# Tuning a helical minibinder against a DUF2202 protein

The target, a DUF2202 domain-containing protein from Rhodobacterales: MKNGMFTGPGGNRGAGSGDGINNNNGGPDAYTDEDIANLLYMLEEEKLAGDIYEALYDQTGLQIFANIAESEDSHVAALLAQADVMDIDVSAILAEPAGSFVNPDLQALYDTLLAQGSESATAALEVGVLIEETDIVDLQEAASSVEGTALAAVYDNLLDGSANHLDAFEAWLGA

The starting minibinder, 70 residues long: MTKAERRRARIERVVAELIALFREARRLREAGEGSGEVDDQISALMNMLLKYAVLTGDPGYQARVEEAVA

Predicted starting complex, target first:
């Protein structure tokens, strides 16, 4: 099951800095302010998914939510590790308890989707699909902005995970 | 139902919720009340529709909301 997902193209022995290829594996100088903002957004979006799935597990008892919430914890951990490599301060995000977010758009999304998913077990599963479908769009856009970097490889791994989560929720809805 | 049919039904529910939220925001403003929480919900769901436009290649859902509440 090991695959050769490596940091960006061209390795790390290039002649110099500044040619648009990632020569600083995760260092701040390799990424733009927009790339950093996107990482912080994706970090909280993965937390939002995990927090909603934990709440919906508590409400429904459906094991799919507990299982995917654990997967979202791994996604958050992967993004935290990348933020550390990039020397990004995530302390404000880490201070937020479950269900609370620094980004107000994500706070509103959490509140809205949790309310929707609390209506029934079917509604909970549909919220899972909503989260994964939109997470996939966001991950694809974030990855394309940093193509060829270690961060893009992390986003690609999370994309694979979200695709699996989506398939799982759809299978439960189709059963 | 196919996956595509389920997705369309989900998007239609988001559209319907948005229309209701826009009408509630209007009602609150006409009553002289704050609509900030409802406006935040609108923003969140509109952003979701934009992502669905990307995912499906169908940009018409946002316009339908805007037309319904014009």
């Amino acid at each position: 099951m090991k695959n050769g997902m490596f940091t960006g193209p061209g390795g790390n022995r290039g002649a110099g800095s500044g040619d648009g290829i990632n020569n600083n594996n995760g260092g701040p100088d390799a990424y733009t302010d927009e790339d950093i903002a996107n990482l912080l957004y994706m970090l909280e979006e993965e937390k939002l998914a995990g927090d909603i799935y934990e709440a919906l597990y508590d409400q429904t008892g459906l094991q799919i939510f507990a299982n995917i919430a654990e997967s979202e914890d791994s996604h958050v951990a992967a993004l935290l590790a990348q933020a550390d490599v990039m020397d990004i301060d995530v302390s404000a995000i880490l201070a937020e308890p479950a269900g609370s977010f620094v980004n107000p758009d994500l706070q509103a999304l959490y509140d809205t989707l949790l309310a929707q998913g609390s209506e029934s077990a079917t509604a909970a599963l549909e919220v899972g699909v909503l989260i994964e479908e939109t997470d996939i769009v966001d991950l694809q856009e974030a990855a394309s902005s940093v193509e060829g970097t270690a961060l893009a490889a992390v986003y690609d791994n999370l994309l694979d995970g979200s695709a699996n989560h989506l398939d799982a929720f759809e299978a439960w809805l189709g059963a | 139902m196919t996956k595509a049919e389920r997705r369309r039904a989900r998007i239609e529910r988001v559209v319907a919720e948005l229309i209701a939220l826009f009408r509630e925001a209007r009602r609150l403003r006409e009553a002289g009340e704050g609509s900030g929480e409802v406006d935040d919900q609108i923003s969140a769901l509109m952003n979701m529709l934009l992502k669905y436009a990307v995912l499906t290649g169908d940009p018409g859902y946002q316009a339908r909301v805007e037309e319904a509440v014009a």

The site is largely helical, with a hydrophobic patch (target A108, L109, L113, L130 and V137) beside acidic residues (target E126, E133, D138 and E170). The binder's first helix faces the glutamates with arginines, while its second helix covers most of the patch. All the structures and binding effects described here come from computation, and none has been measured. Each step alters the working design, meaning the best one so far.

## Target E133 and the neighbouring helices

Step 1 makes R7I+Y52L, and computed binding goes down. Both binder positions reach target E133, R7 from the first helix through a salt bridge and Y52 from the second through a hydrogen bond. I7 only grazes that glutamate, and L52 still lies against target L130 and E133 but has no hydroxyl to offer. Binder R10 also loses target E126. Depriving carboxylates of polar partners is the likely cost, though the substitutions cannot be judged separately.

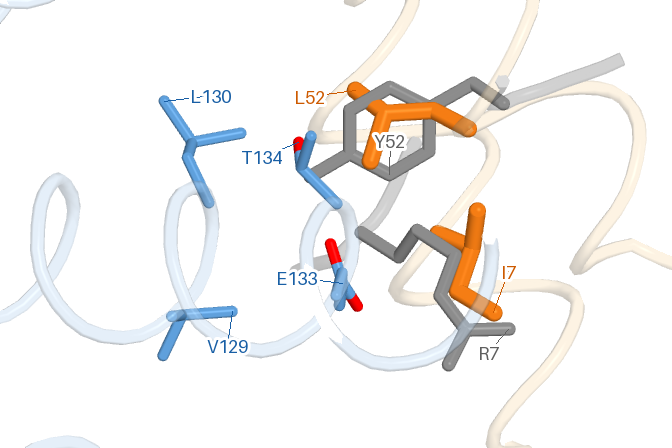
R7I and Y52L near target V129, L130, E133 and T134, with old side chains in gray, new ones in orange and target residues in blue. Each close-up shows one of several predicted models, with close polar atoms joined by dashes; the description keeps to bonds found in a majority of the models.

With E17Q+A44M in step 2, computed binding again drops. On the first helix, Q17 turns a marginal contact with target Q116 into a hydrogen bond. On the second, M44 keeps alanine's contacts with target A108 and L109 and adds T112. However, binder L45 loses T112 and M48 loses target L113, so the gains may come at the expense of neighbouring packing.

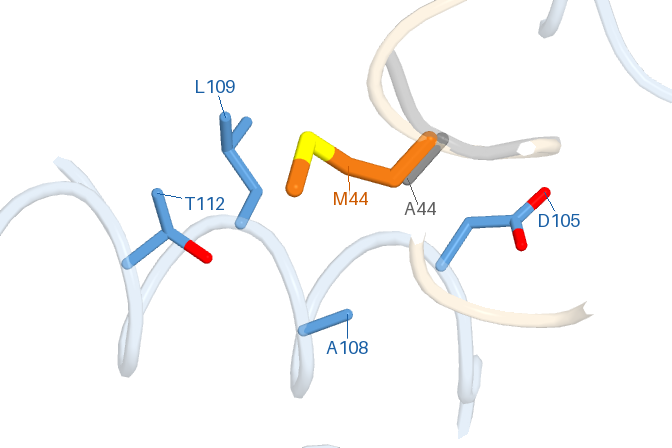
A44M beside target D105, A108, L109 and T112, with the old binder overlaid on the new pose.

## Along the binder's first helix

Step 3, K3Y+R10I, sends computed binding down sharply. Y3 rests against target E170 much as lysine does. I10 still touches target E126 and L130, but gives up arginine's salt bridges to E126, E133 and E170. Binder R6 also loses its bridge to E170, and Y52 leaves E133. Removing a positive charge from this acidic cluster looks like the main problem, although R10I is not tested alone.

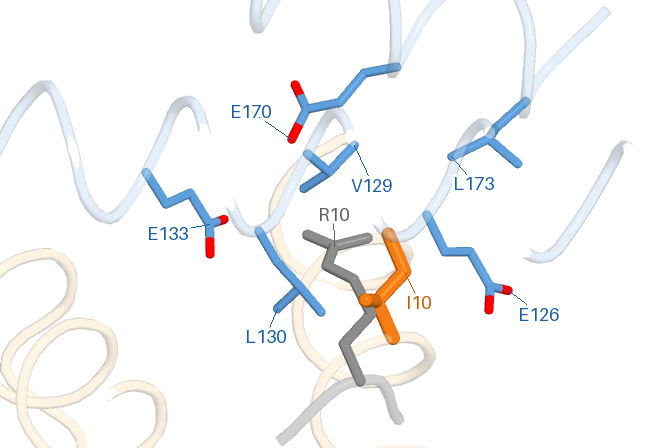
R10I among target E126, V129, L130, E133, E170 and L173.

V14A is the only substitution in step 4, and computed binding falls steeply. Binder V14 just brushes target L130, yet with alanine there the binder cannot be placed reliably. So small a contact does not explain the result. Valine may help support the binder's own helices.

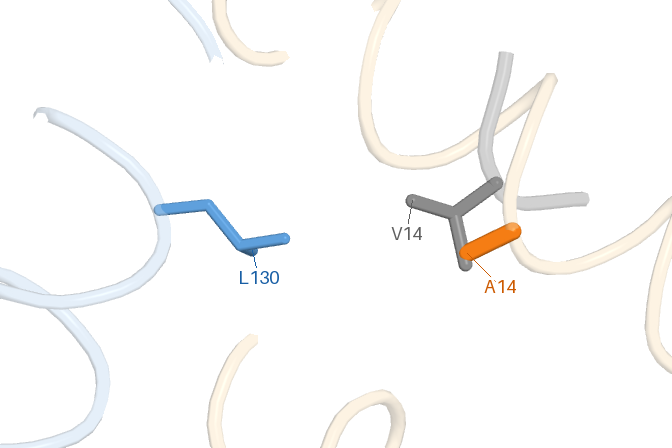
V14A next to target L130.

Step 5 tries R6E+R7H, which lowers computed binding by a wide margin. In the working design, R6 pairs with target E170 and leans on L173, while R7 pairs with E133. The variant has no dependable bound arrangement from which to read contacts. Plausibly, glutamate is repelled by this acidic surface, and the shorter, mostly neutral histidine is a poor stand-in for arginine.

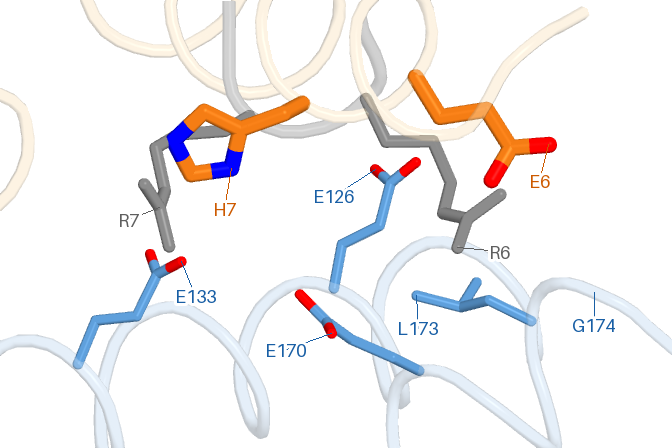
R6E and R7H with target E126, E133, E170, L173 and G174.

## The second helix and its surroundings

Step 6 brings G36E+L50R into the still unchanged starting design, and computed binding goes up. Neither original residue, both on the second helix, has a consistent target contact. Now E36 forms a salt bridge with target K2, and R50 pairs with target D138 and E141. Binder Q41 also gains a hydrogen bond to target T112. Each new charge meets an opposite one, so either could contribute, and both enter the working design.

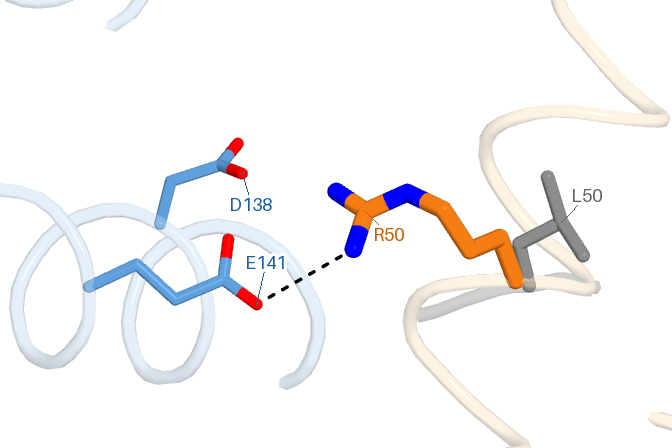
L50R beside target D138 and E141.

In step 7, M48L raises computed binding and is kept. Methionine lies against target L113 and L130, whereas leucine sits among L109, L130 and T134. Its compact, branched shape may suit this mostly nonpolar spot better. Contacts change elsewhere too: binder R13 trades target E126 for E119 and Q116, and E17 gains a hydrogen bond to Q116. Binder R10 loses its bridge to E170 and Q41 its bond to T112, so the effect may not be purely local.

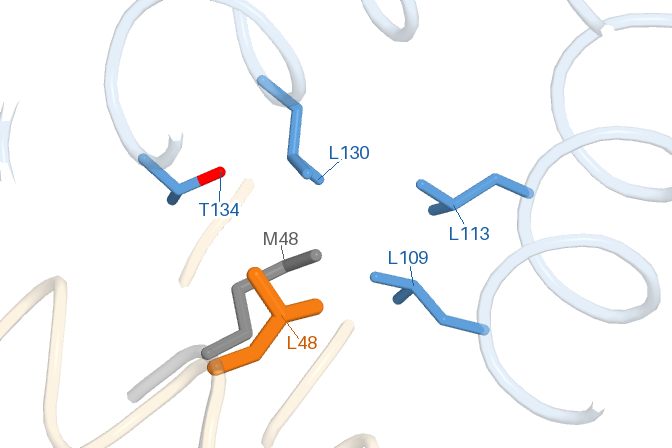
M48L among target L109, L113, L130 and T134.

Step 8 combines L18T+E37V, one on each helix, and computed binding moves up. Neither position holds a steady contact with the target, before or after. Binder Q41 regains its hydrogen bond to target T112, but some packing elsewhere is lost and binder R50 comes near the like charge of target R13. These contacts do not account for the gain. Both substitutions are carried forward.

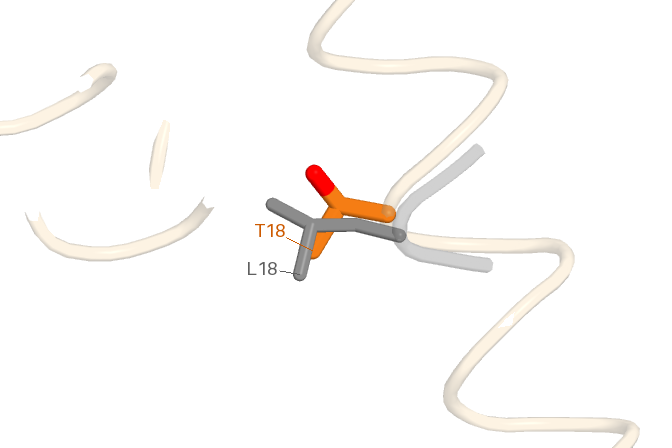
L18T, with no target residue near enough to be drawn.

Step 9 restores the original leucine with R50L, and computed binding goes down. Besides bridging to target D138 and E141, the arginine hydrogen-bonds to the backbone of target P9 and lies against G10. Leucine does none of this, and binder Q41 loses its bond to T112 as well. This reversal isolates R50 as a contributor, apparently worth having despite nearby target R13, so it stays.

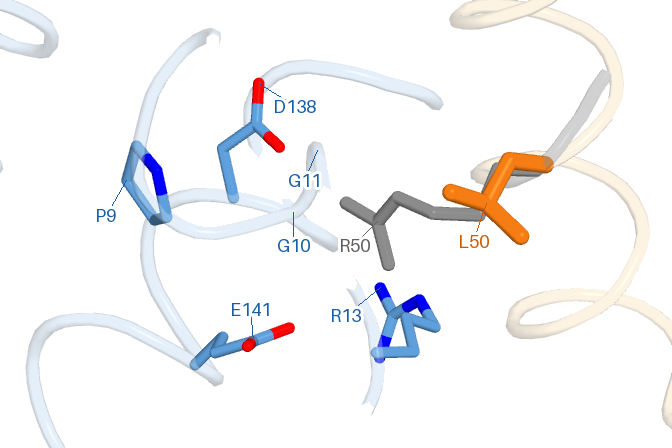
R50L near target P9, G10, G11, R13, D138 and E141.

A44M returns alone in step 10, leaving computed binding about level. Alanine touches target A108 and L109 and makes a backbone hydrogen bond with D105. Methionine spreads across those residues and T112 for no net benefit, so A44 stays. This hints that E17Q is the liability in step 2, but the working design has changed since then.

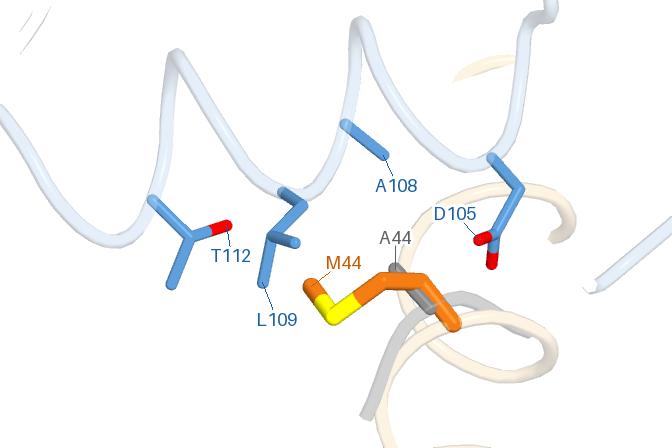
A44M against target D105, A108, L109 and T112.

## Around target V137 and D138

Step 11 makes K51Y, and computed binding plunges. Binder K51 forms a salt bridge with target D138, hydrogen-bonds to Y41 and lies along T134 and V137. With tyrosine, the binder adopts a different pose, in which Y51 meets target D73, V76, A77 and L80. The original site probably needs lysine's positive tip on a slender, flexible chain.

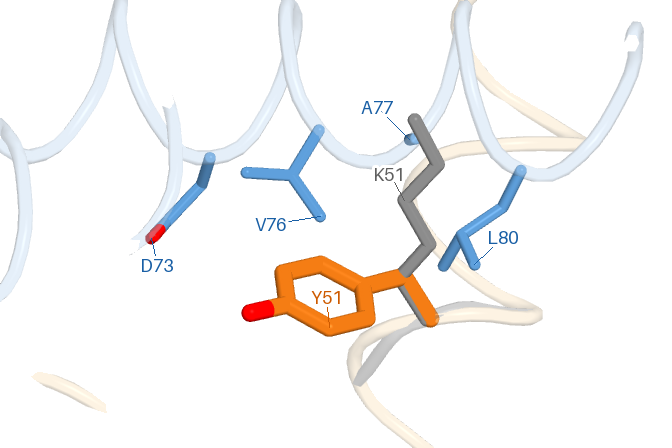
K51Y with target D73, V76, A77 and L80, the old binder superimposed on the new pose.

For R13Y+L55M in step 12, computed binding declines. Binder R13 has no stable target partner at this point, and tyrosine there reaches target Q116. M55 touches target E133 and V137, as leucine does. Meanwhile binder E17 loses its hydrogen bond to Q116, R10 loses target L130, and N47 loses target T7. Those losses may outweigh the new contact, but neither substitution can be singled out.

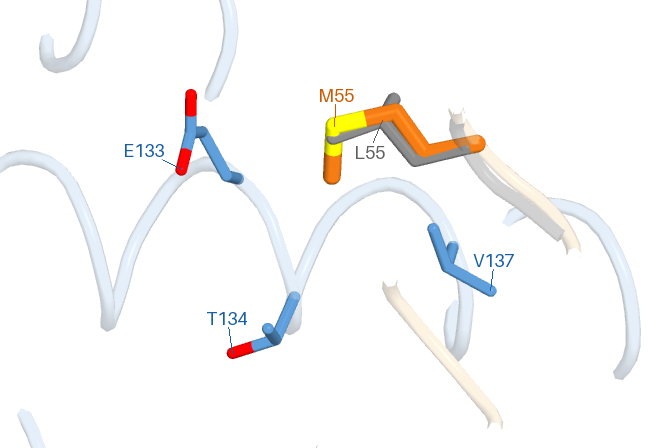
L55M beside target E133, T134 and V137.

Step 13, R7Y+R50W, takes computed binding far down. The substitutions remove the arginines that pair with target E133 and with D138 and E141, and no trustworthy pose emerges. Bulky neutral rings presumably cannot replace charge pairing in these acidic regions.

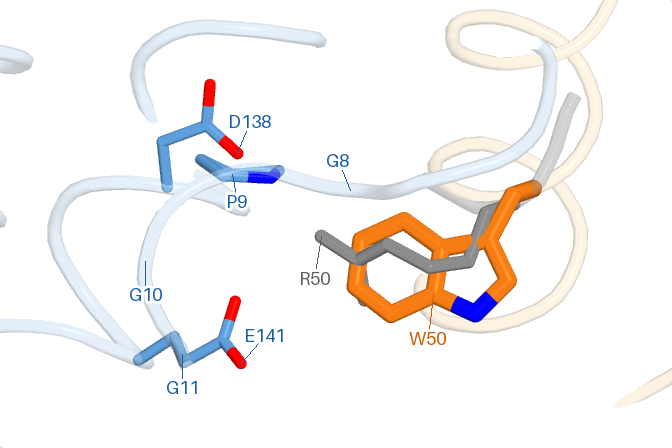
R50W near target G8, P9, G10, G11, D138 and E141.

Step 14 introduces I42Q+R50Y, with a large fall in computed binding. On the second helix, Q42 loses isoleucine's faint contact with target M1. Y50 merely skims target G4, abandoning arginine's links to P9, D138 and E141. The binder shifts, gaining some packing along its first helix but losing the salt bridge from R7 to target E133. Losing R50 probably explains part of this, as in step 9, though I42Q may add to it.

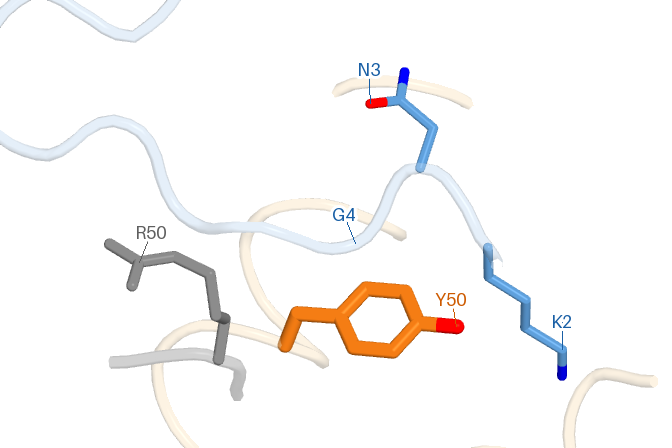
R50Y near target K2, N3 and G4, with the old binder overlaid on the new pose.

In step 15, K51E drives computed binding down heavily. Glutamate still lies along target T134, V137 and D138, but lysine's salt bridge and its hydrogen bond to Y41 are gone. A negative charge now sits near target E45 and D138, and the pose shifts. Together with step 11, this suggests that packing is not enough here without the positive charge.

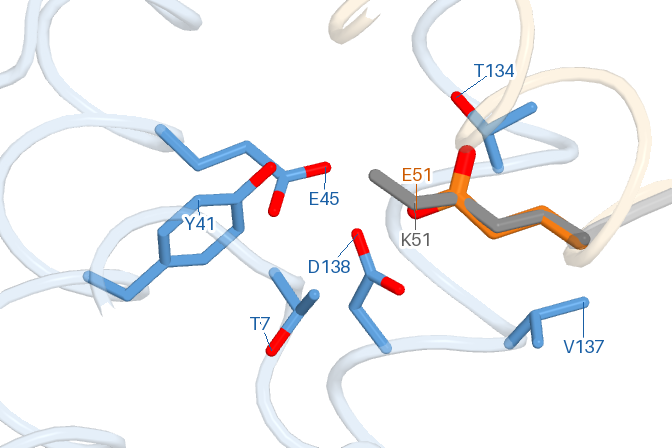
K51E among target T7, Y41, E45, T134, V137 and D138.

Step 16 tests N47S+L55F, and computed binding is essentially unchanged. Binder N47 touches target T7 and hydrogen-bonds to D105, while serine bonds to the T7 backbone instead. F55 keeps leucine's contacts with target E133 and V137. The exchanges may be equivalent or may offset each other, and they are not adopted.

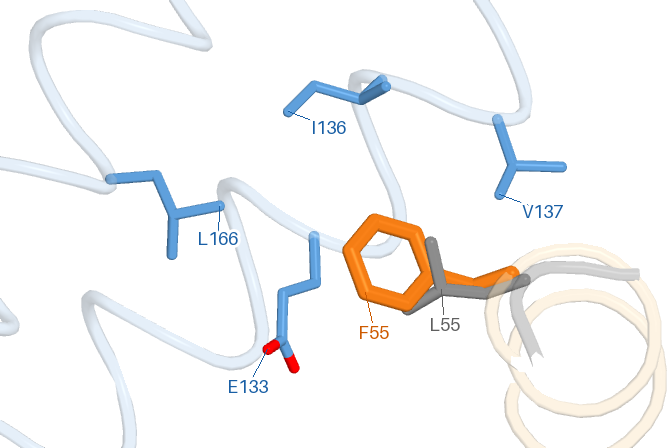
L55F beside target E133, I136, V137 and L166.

## The whole interface

The best design comes from step 8 and carries L18T+G36E+E37V+M48L+L50R. Its computed binding is far above that of the start, and its interface is predicted with confidence.

Its sequence: MTKAERRRARIERVVAETIALFREARRLREAGEGSEVVDDQISALMNLLRKYAVLTGDPGYQARVEEAVA

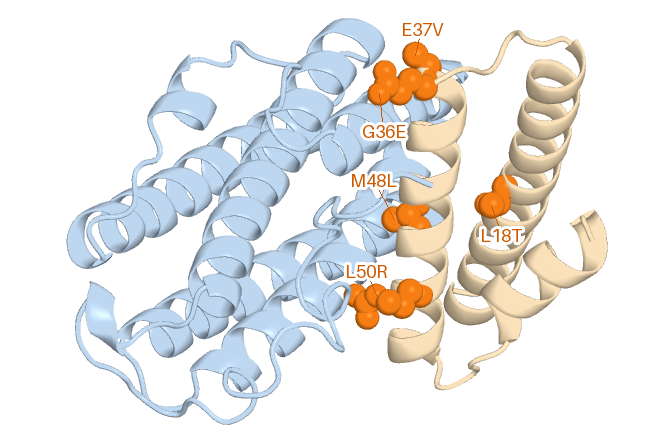
The final complex, with the target in pale blue, the binder in pale orange and side chains that differ from the start as orange spheres.

The predictions favor long, positive side chains facing this target's acidic residues. On the binder's first helix, that means R6, R7 and R10 against target E126, E133 and E170. On the second, it means R50 against target D138 and E141, and K51 against D138 and Y41, both supported by single substitutions.

For the hydrophobic patch, the models prefer leucine to methionine at binder position 48, and alanine is sufficient at 44. Binder Y52 combines packing with a hydrogen bond to target E133, while V54 and L55 cover target V137. An acid at binder position 36 complements target K2, although its separate value is untested, as is that of T18 and V37.

The predictions argue against neutralizing or reversing the binder's interfacial positive charges, including swapping them for aromatic rings. They also argue against trimming binder V14 to alanine, however little of the target it touches.